# Fitting a nanobody to a tRNA methyltransferase

A protein surface that mixes hydrocarbon, hydroxyl groups and charges sets a binder a difficult chemical problem. Covering nonpolar atoms is generally favorable, but every polar group buried along the way loses water and needs a replacement partner. Here that surface belongs to tRNA (Cmo5U34)-methyltransferase from Eubacteriales, and the binder is a nanobody, whose recognition loops are CDR1, CDR2 and CDR3.

Target sequence: MKDNASSYNSSIYDENITSVLPYYTEFHAQVIDVVRVLAMEKEEPIRWLDTGCGTGTLALRALDVIPNVSFMLCDPSEGMLEVAKEKLSGKNVSFNVAASDQLSYENEFDIVTAIQSHHYYDIPTRELAVKKCYNALKEGGIFMTFENIRMSTEESDAMALNRWGQFLLEHGWSPEGVKNHQARRGVEMFPITIEQHLEMLKNAGFKSVNLLWTSYMQAGFWTVK

Starting nanobody: DVQLVESGGGVVQPGGSLRLSCVASGYPVSIFDTGWYRQAPGKEREKVAHILIEGSTSYADSAKGRFTISRDESKNTVYLQMNSLRPEDTAAYYCRAITDDGSLDYWGQGTLVTVSS

In silico complex, binder last:
Amino acid sequence: MKDNASSYNSSIYDENITSVLPYYTEFHAQVIDVVRVLAMEKEEPIRWLDTGCGTGTLALRALDVIPNVSFMLCDPSEGMLEVAKEKLSGKNVSFNVAASDQLSYENEFDIVTAIQSHHYYDIPTRELAVKKCYNALKEGGIFMTFENIRMSTEESDAMALNRWGQFLLEHGWSPEGVKNHQARRGVEMFPITIEQHLEMLKNAGFKSVNLLWTSYMQAGFWTVK
Amino acid sequence: DVQLVESGGGVVQPGGSLRLSCVASGYPVSIFDTGWYRQAPGKEREKVAHILIEGSTSYADSAKGRFTISRDESKNTVYLQMNSLRPEDTAAYYCRAITDDGSLDYWGQGTLVTVSS
């Protein structure tokens, strides 16, 4: 496919996507800020794997502000990667059709990210995906992940879903759309608690496991190999 | 239920114009990368045009300079303005909406465009 795209506008992207995921653009900002600080401390190019990359928006935004990065973008969907290739045409980016649990990289990357991609897995597959991300990192490398979460009790989780549902209604969703979206939990999406995430990351072998961000039904985690 | 409903197809002479509409329901159209695809009889479905969440557009070579994709968030609608139509543009035209992470991926039922002398 030839490059026929018009120029990217991050301000319009930010406005549109926050109608579904409150503070979603902050997920990218938090990840990029961590990497920017790391890049200040290194002379070598940052090698960055983004798995479950979707249409490649994280990489596009990161390359705008961190000049010395080489990306590998992975996603199991060829259709998503087709869009990503258009958006990132001419950028220092490579592509691989693979899911996180199918990765085979070993000690290769400074940064691994999985943004809004692992909450579709059942527990055993998520554990394998996390382990594959761990293996892909160099010693001292950083893994960051953002996922939908559930709250610690059924009651608190229901309250959080109501809160999120009200946000969606106020941002152009129909009541049926909200109901259908939230019904995906337990069928297509399998969120776990923040505590379960922290334990899973520690069990994968990360020496440092931290909460990076939380908003509504999403949390971000920052780990060091 | 999320639905994409296309309209605006029809029969037109070569050199004519049509405007296709894709009305989304259930979700705001602004959260999708949206595209128009077409399928002529006996052929594979092919991309015609895309408009991304952030508003950038891209076109297949066959559409470039003749077709324009646009989005109206207030009407929850994506449009394809087709000018200088040719007999080879004859196809069923489909709207597709896909979220950035691929979690939602929807197709409309299509609208037929026939360009004949």

All structures and outcomes here are computed predictions about the interface, untested by experiment. Residues are numbered sequentially along each chain, without an antibody numbering scheme. Each candidate is made from the best design so far, called the parent. The first parent, the starting nanobody, cannot be placed on the target with confidence.

## Polar and nonpolar positions across the loops

The first candidate carries D100L in CDR3 and underperforms the parent in silico. The edit exchanges a carboxylate for a branched hydrocarbon of similar size. Neither design has a dependable pose, so the decline cannot be traced to a contact. The binder keeps D100.

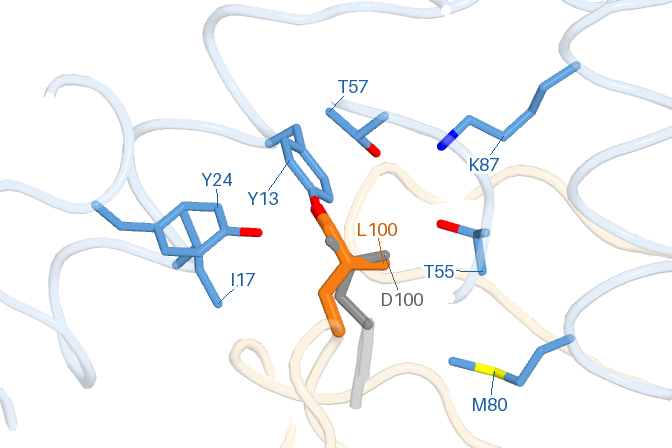
D100L with target Y13, Y24, T55 and T57, showing the old side chain in gray, the new one in orange and target residues in blue. Throughout, dashed lines are the polar contacts of just the one model drawn; a bond that most other predictions lack is treated as absent in the text.

H50K+D100S, spanning CDR2 and CDR3, also underperforms. A flexible cation replaces an imidazole, and a small hydroxyl replaces the acid. Both candidates so far remove the binder's D100, which hints that it is useful, although the lysine could be responsible here and the pose remains uncertain.

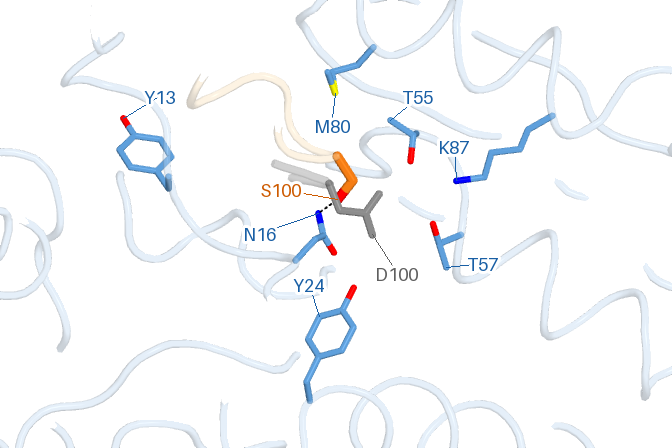
D100S with target Y13, N16, Y24, T55 and T57.

With S30W in CDR1, the computed result is level with the parent. A large indole offers much more surface than serine, yet the nanobody still finds no well-defined position, and the edit is left behind.

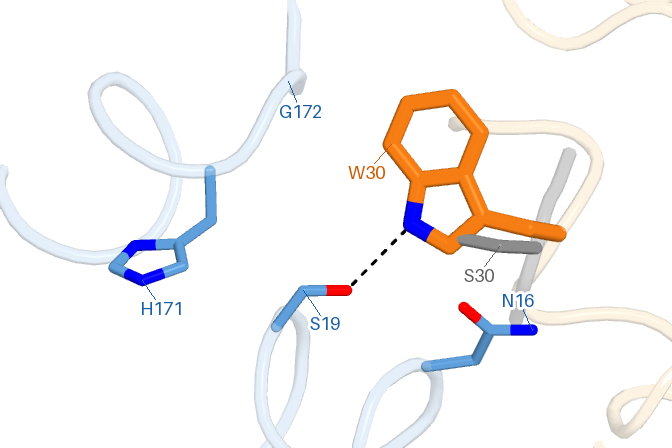
S30W with target N16, S19, H171 and G172.

I31V+T99D likewise performs about as well as the parent. It shortens a hydrophobic side chain in CDR1 and adds a negative charge to CDR3. Without a reliable complex, two neutral edits cannot be distinguished from two that cancel, and neither is retained.

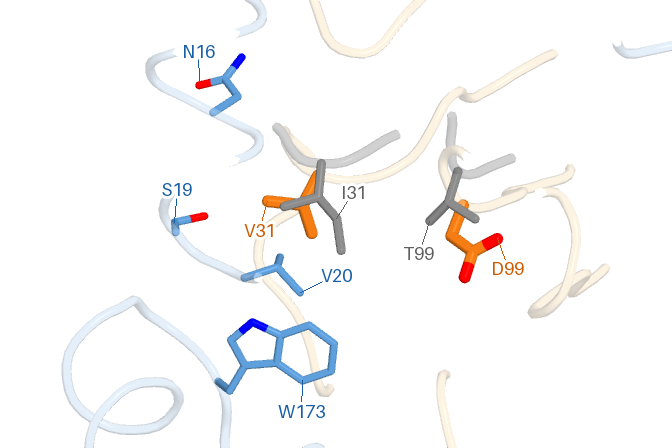
I31V+T99D with target N16, S19, V20 and W173.

The pair P28A+E54K underperforms in silico. Removing proline frees the CDR1 backbone, while the lysine reverses a charge in CDR2. Either could be costly, and there are no trustworthy contacts to decide between them. The starting sequence remains the parent.

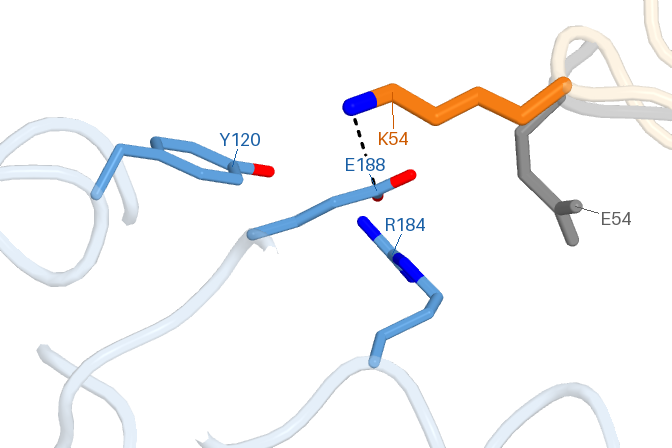
E54K with target Y120, R184 and E188, the old binder superimposed on the new pose.

## CDR1 and its neighbors

Y27L+S30R outperforms the parent in silico and takes its place. The nanobody now adopts a confidently predicted pose. Its L27 rests against target W173, while its R30 lies along target N16 and forms a hydrogen bond with target S19.

Leucine offers a nonpolar partner for an indole ring, and arginine combines a long stem for packing with hydrogen-bond donors at its tip. Both pairings are plausible sources of the gain, but the edits arrive together and neither can claim it alone.

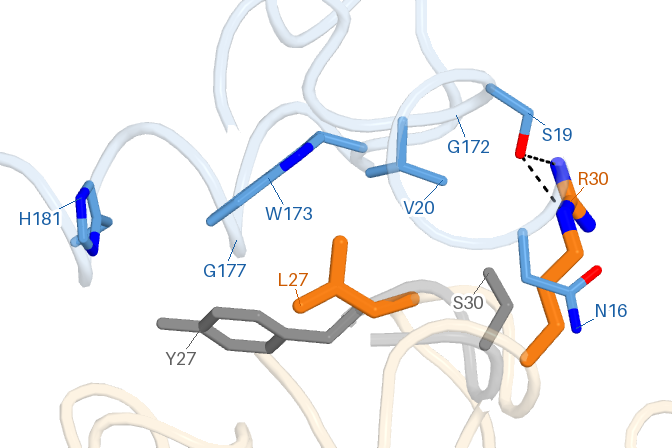
Y27L+S30R with target N16, S19, V20 and W173.

Applied to this new parent, L27N underperforms by a wide margin. Leucine had covered part of target W173, whereas the asparagine variant has no reliable placement at all. The two side chains are similar in size, which suggests that nonpolar character matters here. The binder's R30 is evidently unable to preserve the pose in this setting, and L27 stays.

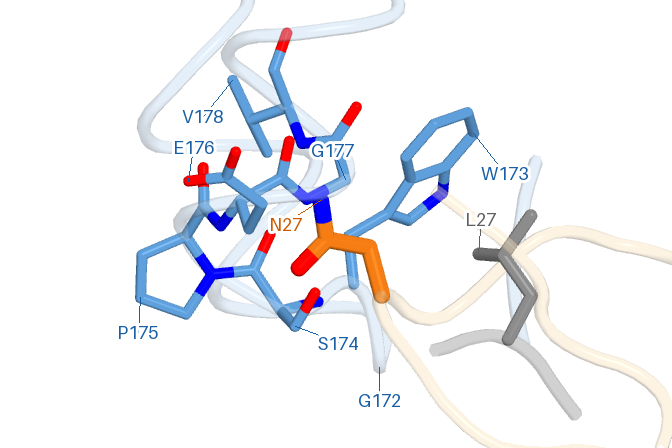
L27N with target G172, W173 and S174, the variant superimposed on the earlier design's pose.

Next door, P28L also underperforms heavily. The parent's proline sits against target V20, and the complex becomes uncertain when leucine replaces it. Since leucine is amply hydrophobic, the likelier loss is proline's compact shape or the restraint its ring places on CDR1. Proline is kept.

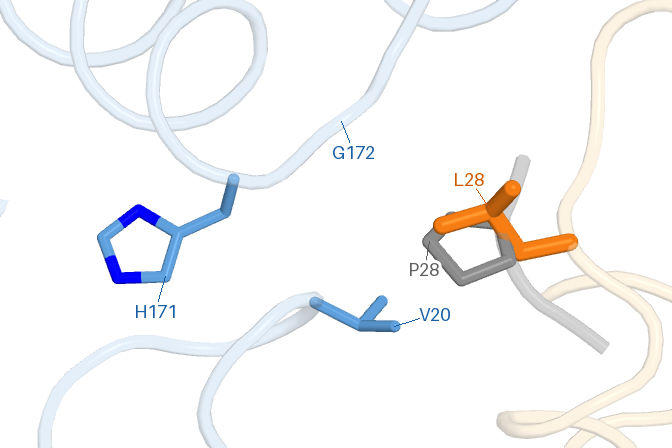
P28L with target V20, H171 and G172.

## The CDR2 flank and the CDR3 loop

The CDR2 edit L52N underperforms the parent in silico. Binder L52 lies against target K87, in a helix, and with asparagine the pose is no longer dependable. Lysine carries its charge at the end of a hydrocarbon chain, so a leucine can be a suitable neighbor. A polar amide probably covers that chain less well, and the edit is dropped.

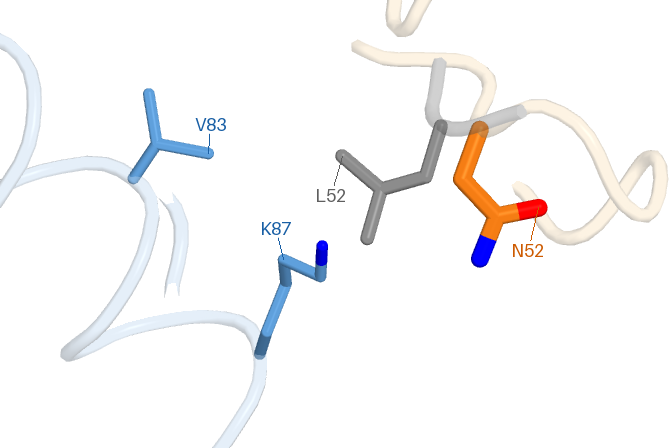
L52N with target V83 and K87.

In CDR3, D100Q underperforms severely. The parent's aspartate forms hydrogen bonds with target Y13, Y24 and T57 and fits against target T55 and T57. Further hydrogen bonding, including a backbone-to-backbone link, ties it to target T55. The glutamine variant cannot be placed with confidence.

A carboxylate is an excellent acceptor for a cluster of tyrosine and threonine hydroxyls. Glutamine is polar too, but it is longer and neutral, and it presents a donor in place of one accepting oxygen. It probably cannot reproduce the network.

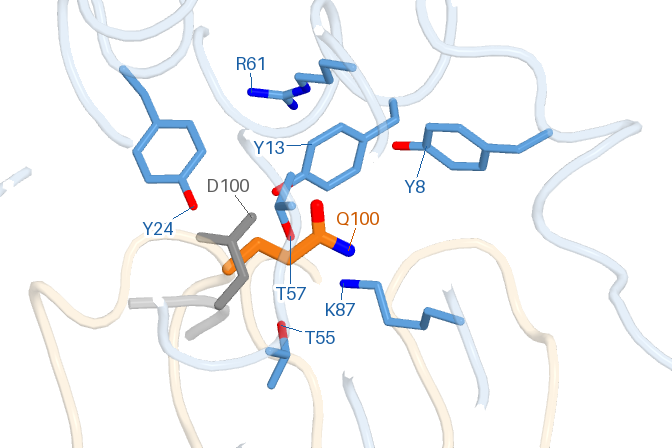
D100Q with target Y13, Y24, T55 and T57.

D101G, at the adjacent aspartate, roughly matches the parent in silico. A hydrogen bond to target Q116 disappears, and the glycine only grazes target I17, V20 and L21. Elsewhere, binder R30 gains a backbone hydrogen bond to target N16, and binder Y37 meets target E82 through packing and a hydrogen bond.

In exchange, binder P28 loses contact with target V20, binder I31 leaves target I17, and binder D100 gives up its backbone-to-backbone bond with target T55. These shifts may offset one another. The parent keeps D101, though this acid appears far more dispensable than its neighbor.

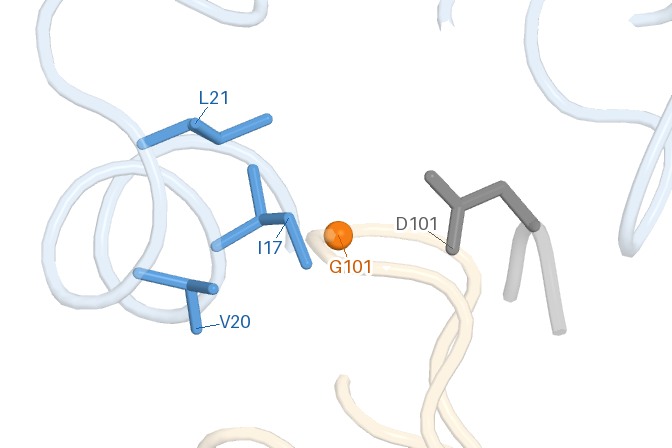
D101G with target I17, V20 and L21, the old binder superimposed on the new pose.

The candidate bearing D100A greatly underperforms. A methyl group cannot accept hydrogen bonds from target Y13, Y24 or T57, and no convincing pose remains. Alanine should fit wherever aspartate does, so crowding alone is unlikely to explain the pattern at this position. The loss of the carboxylate is common to all the replacements tried, and D100 stays.

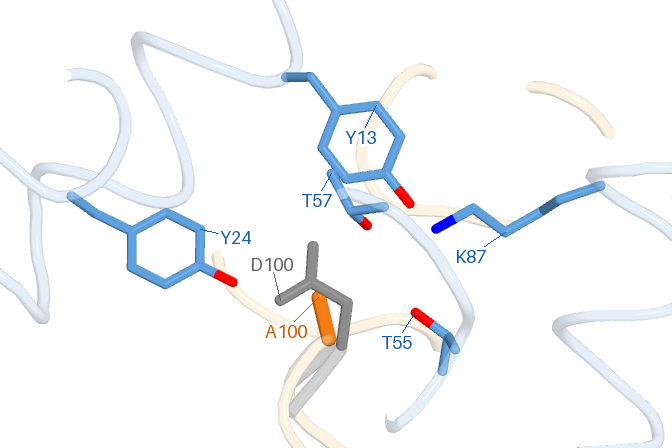
D100A with target Y13, Y24, T55 and T57.

## Packing surfaces of the three loops

L27W+L52D, which alters CDR1 and CDR2 together, underperforms in silico. The parent's leucines touch target W173 and K87, respectively, while the variant's placement is uncertain. Stacking two tryptophans and pairing an acid with a lysine both look attractive on paper, but each requires suitable geometry. The aspartate may share the drawback of asparagine at binder position 52, although its effect cannot be separated from that of the bulky indole. Neither edit is adopted.

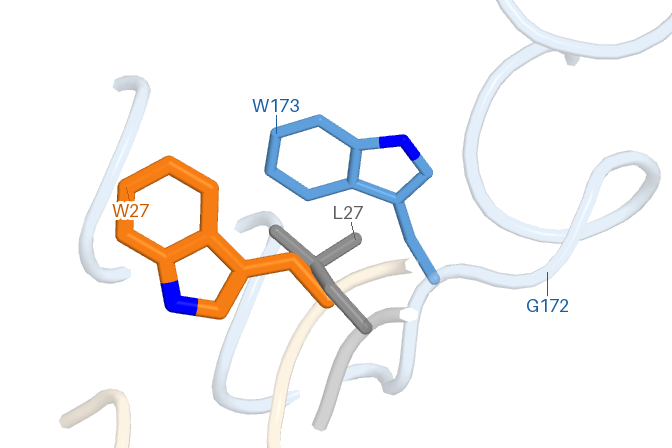
L27W with target G172 and W173.

T99L in CDR3 outperforms the parent by a large margin in silico and is carried forward. Threonine made only glancing contact with target M80, whereas leucine settles against target L21 and Y24. Nearby, binder D101 gains packing and a backbone hydrogen bond with target Y24, and binder D105 now contacts target M80. A hydrogen bond from binder E54 to the backbone of target N9 is lost.

The likely explanation is that leucine reaches an aliphatic and aromatic patch that the shorter, more polar threonine left unused. Target Y24 also bonds to binder D100, so consecutive CDR3 residues now engage the same tyrosine through both packing and hydrogen bonding.

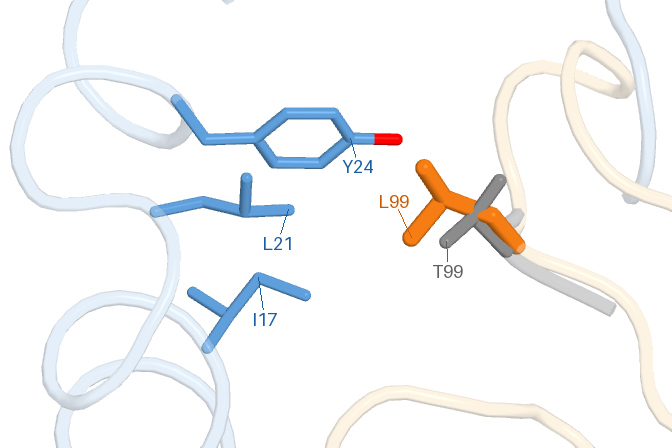
T99L with target I17, L21 and Y24.

With L52F in CDR2, the candidate outperforms in silico and becomes the parent. Phenylalanine lies against target K87 just as leucine did, so the identity of the contacts does not explain the gain. A broad ring may cover the lysine's chain more fully or interact with its positive charge. That reading fits the poorer results of the candidates with small polar residues here.

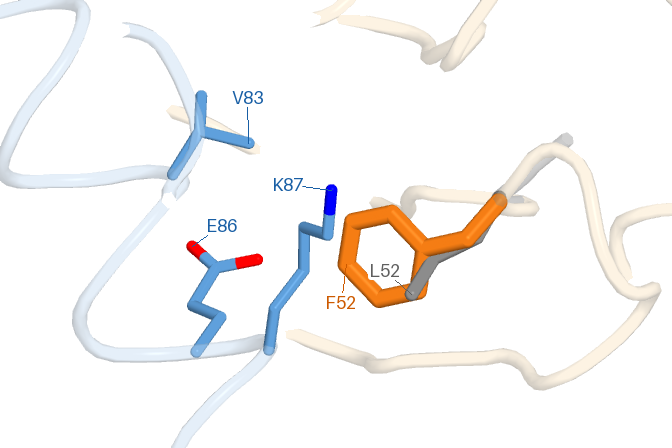
L52F with target V83, E86 and K87.

The CDR1 edit I31N underperforms sharply and is discarded. Isoleucine had nestled against target I17 and V20. Asparagine still touches target V20 and forms hydrogen bonds with target S19, W173 and the backbone of N16, but the contact with I17 is gone.

The changes spread through the interface. Binder P28 moves from target V20 to G172 and W173, and binder R30 gains a backbone hydrogen bond to target N16. Target T55 loses both its hydrogen bond with binder D33 and its packing with binder I98. The new hydrogen bonds, which partly just replace bonds to water, apparently fail to repay the lost nonpolar contact and the disturbance around target T55.

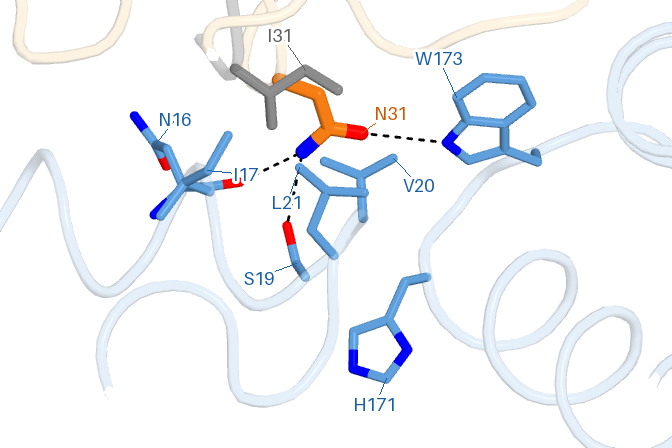
I31N with target N16, I17, S19, V20 and W173.

## The interface as a whole

The best design is Y27L+S30R+L52F+T99L, which far outperforms the starting nanobody in silico and has a confidently predicted interface.

Final sequence: DVQLVESGGGVVQPGGSLRLSCVASGLPVRIFDTGWYRQAPGKEREKVAHIFIEGSTSYADSAKGRFTISRDESKNTVYLQMNSLRPEDTAAYYCRAILDDGSLDYWGQGTLVTVSS

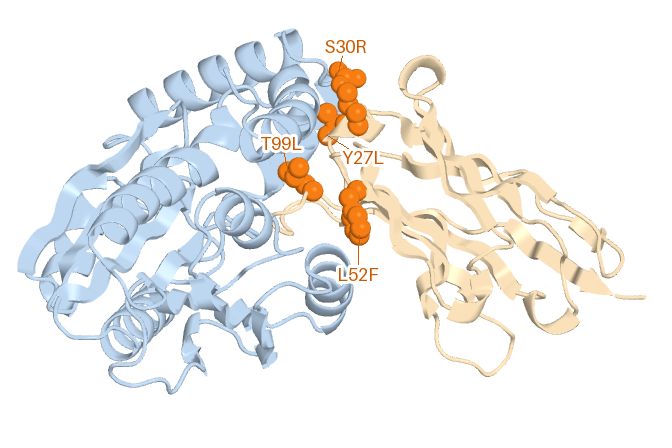
The final complex, with the target in pale blue, the binder in pale orange and the side chains that differ from the start as orange spheres.

The predictions favor a precise polar anchor with nonpolar packing around it. The anchor is binder D100, whose short carboxylate meets target Y13, Y24 and T57. Beside it, they favor leucine at binder position 99, against target L21 and Y24, while position 101 tolerates losing its side chain.

In CDR1, the favored binder residues are L27 against target W173, P28 against target V20, and I31 against target I17 and V20. Binder R30 reaches target N16 and S19, though its separate contribution is unknown. In CDR2, phenylalanine is the best residue tried at position 52, against target K87. The model also shows salt bridges from binder D33 to target K87 and from binder framework residue K47 to target E86, neither tested by an edit.

The predictions disfavor replacing the binder's D100, exchanging its P28 for leucine, or putting asparagine at its packing positions 27, 31 and 52. On this surface, they favor keeping a well-fitted hydrophobic side chain even where a polar one offers additional hydrogen bonds.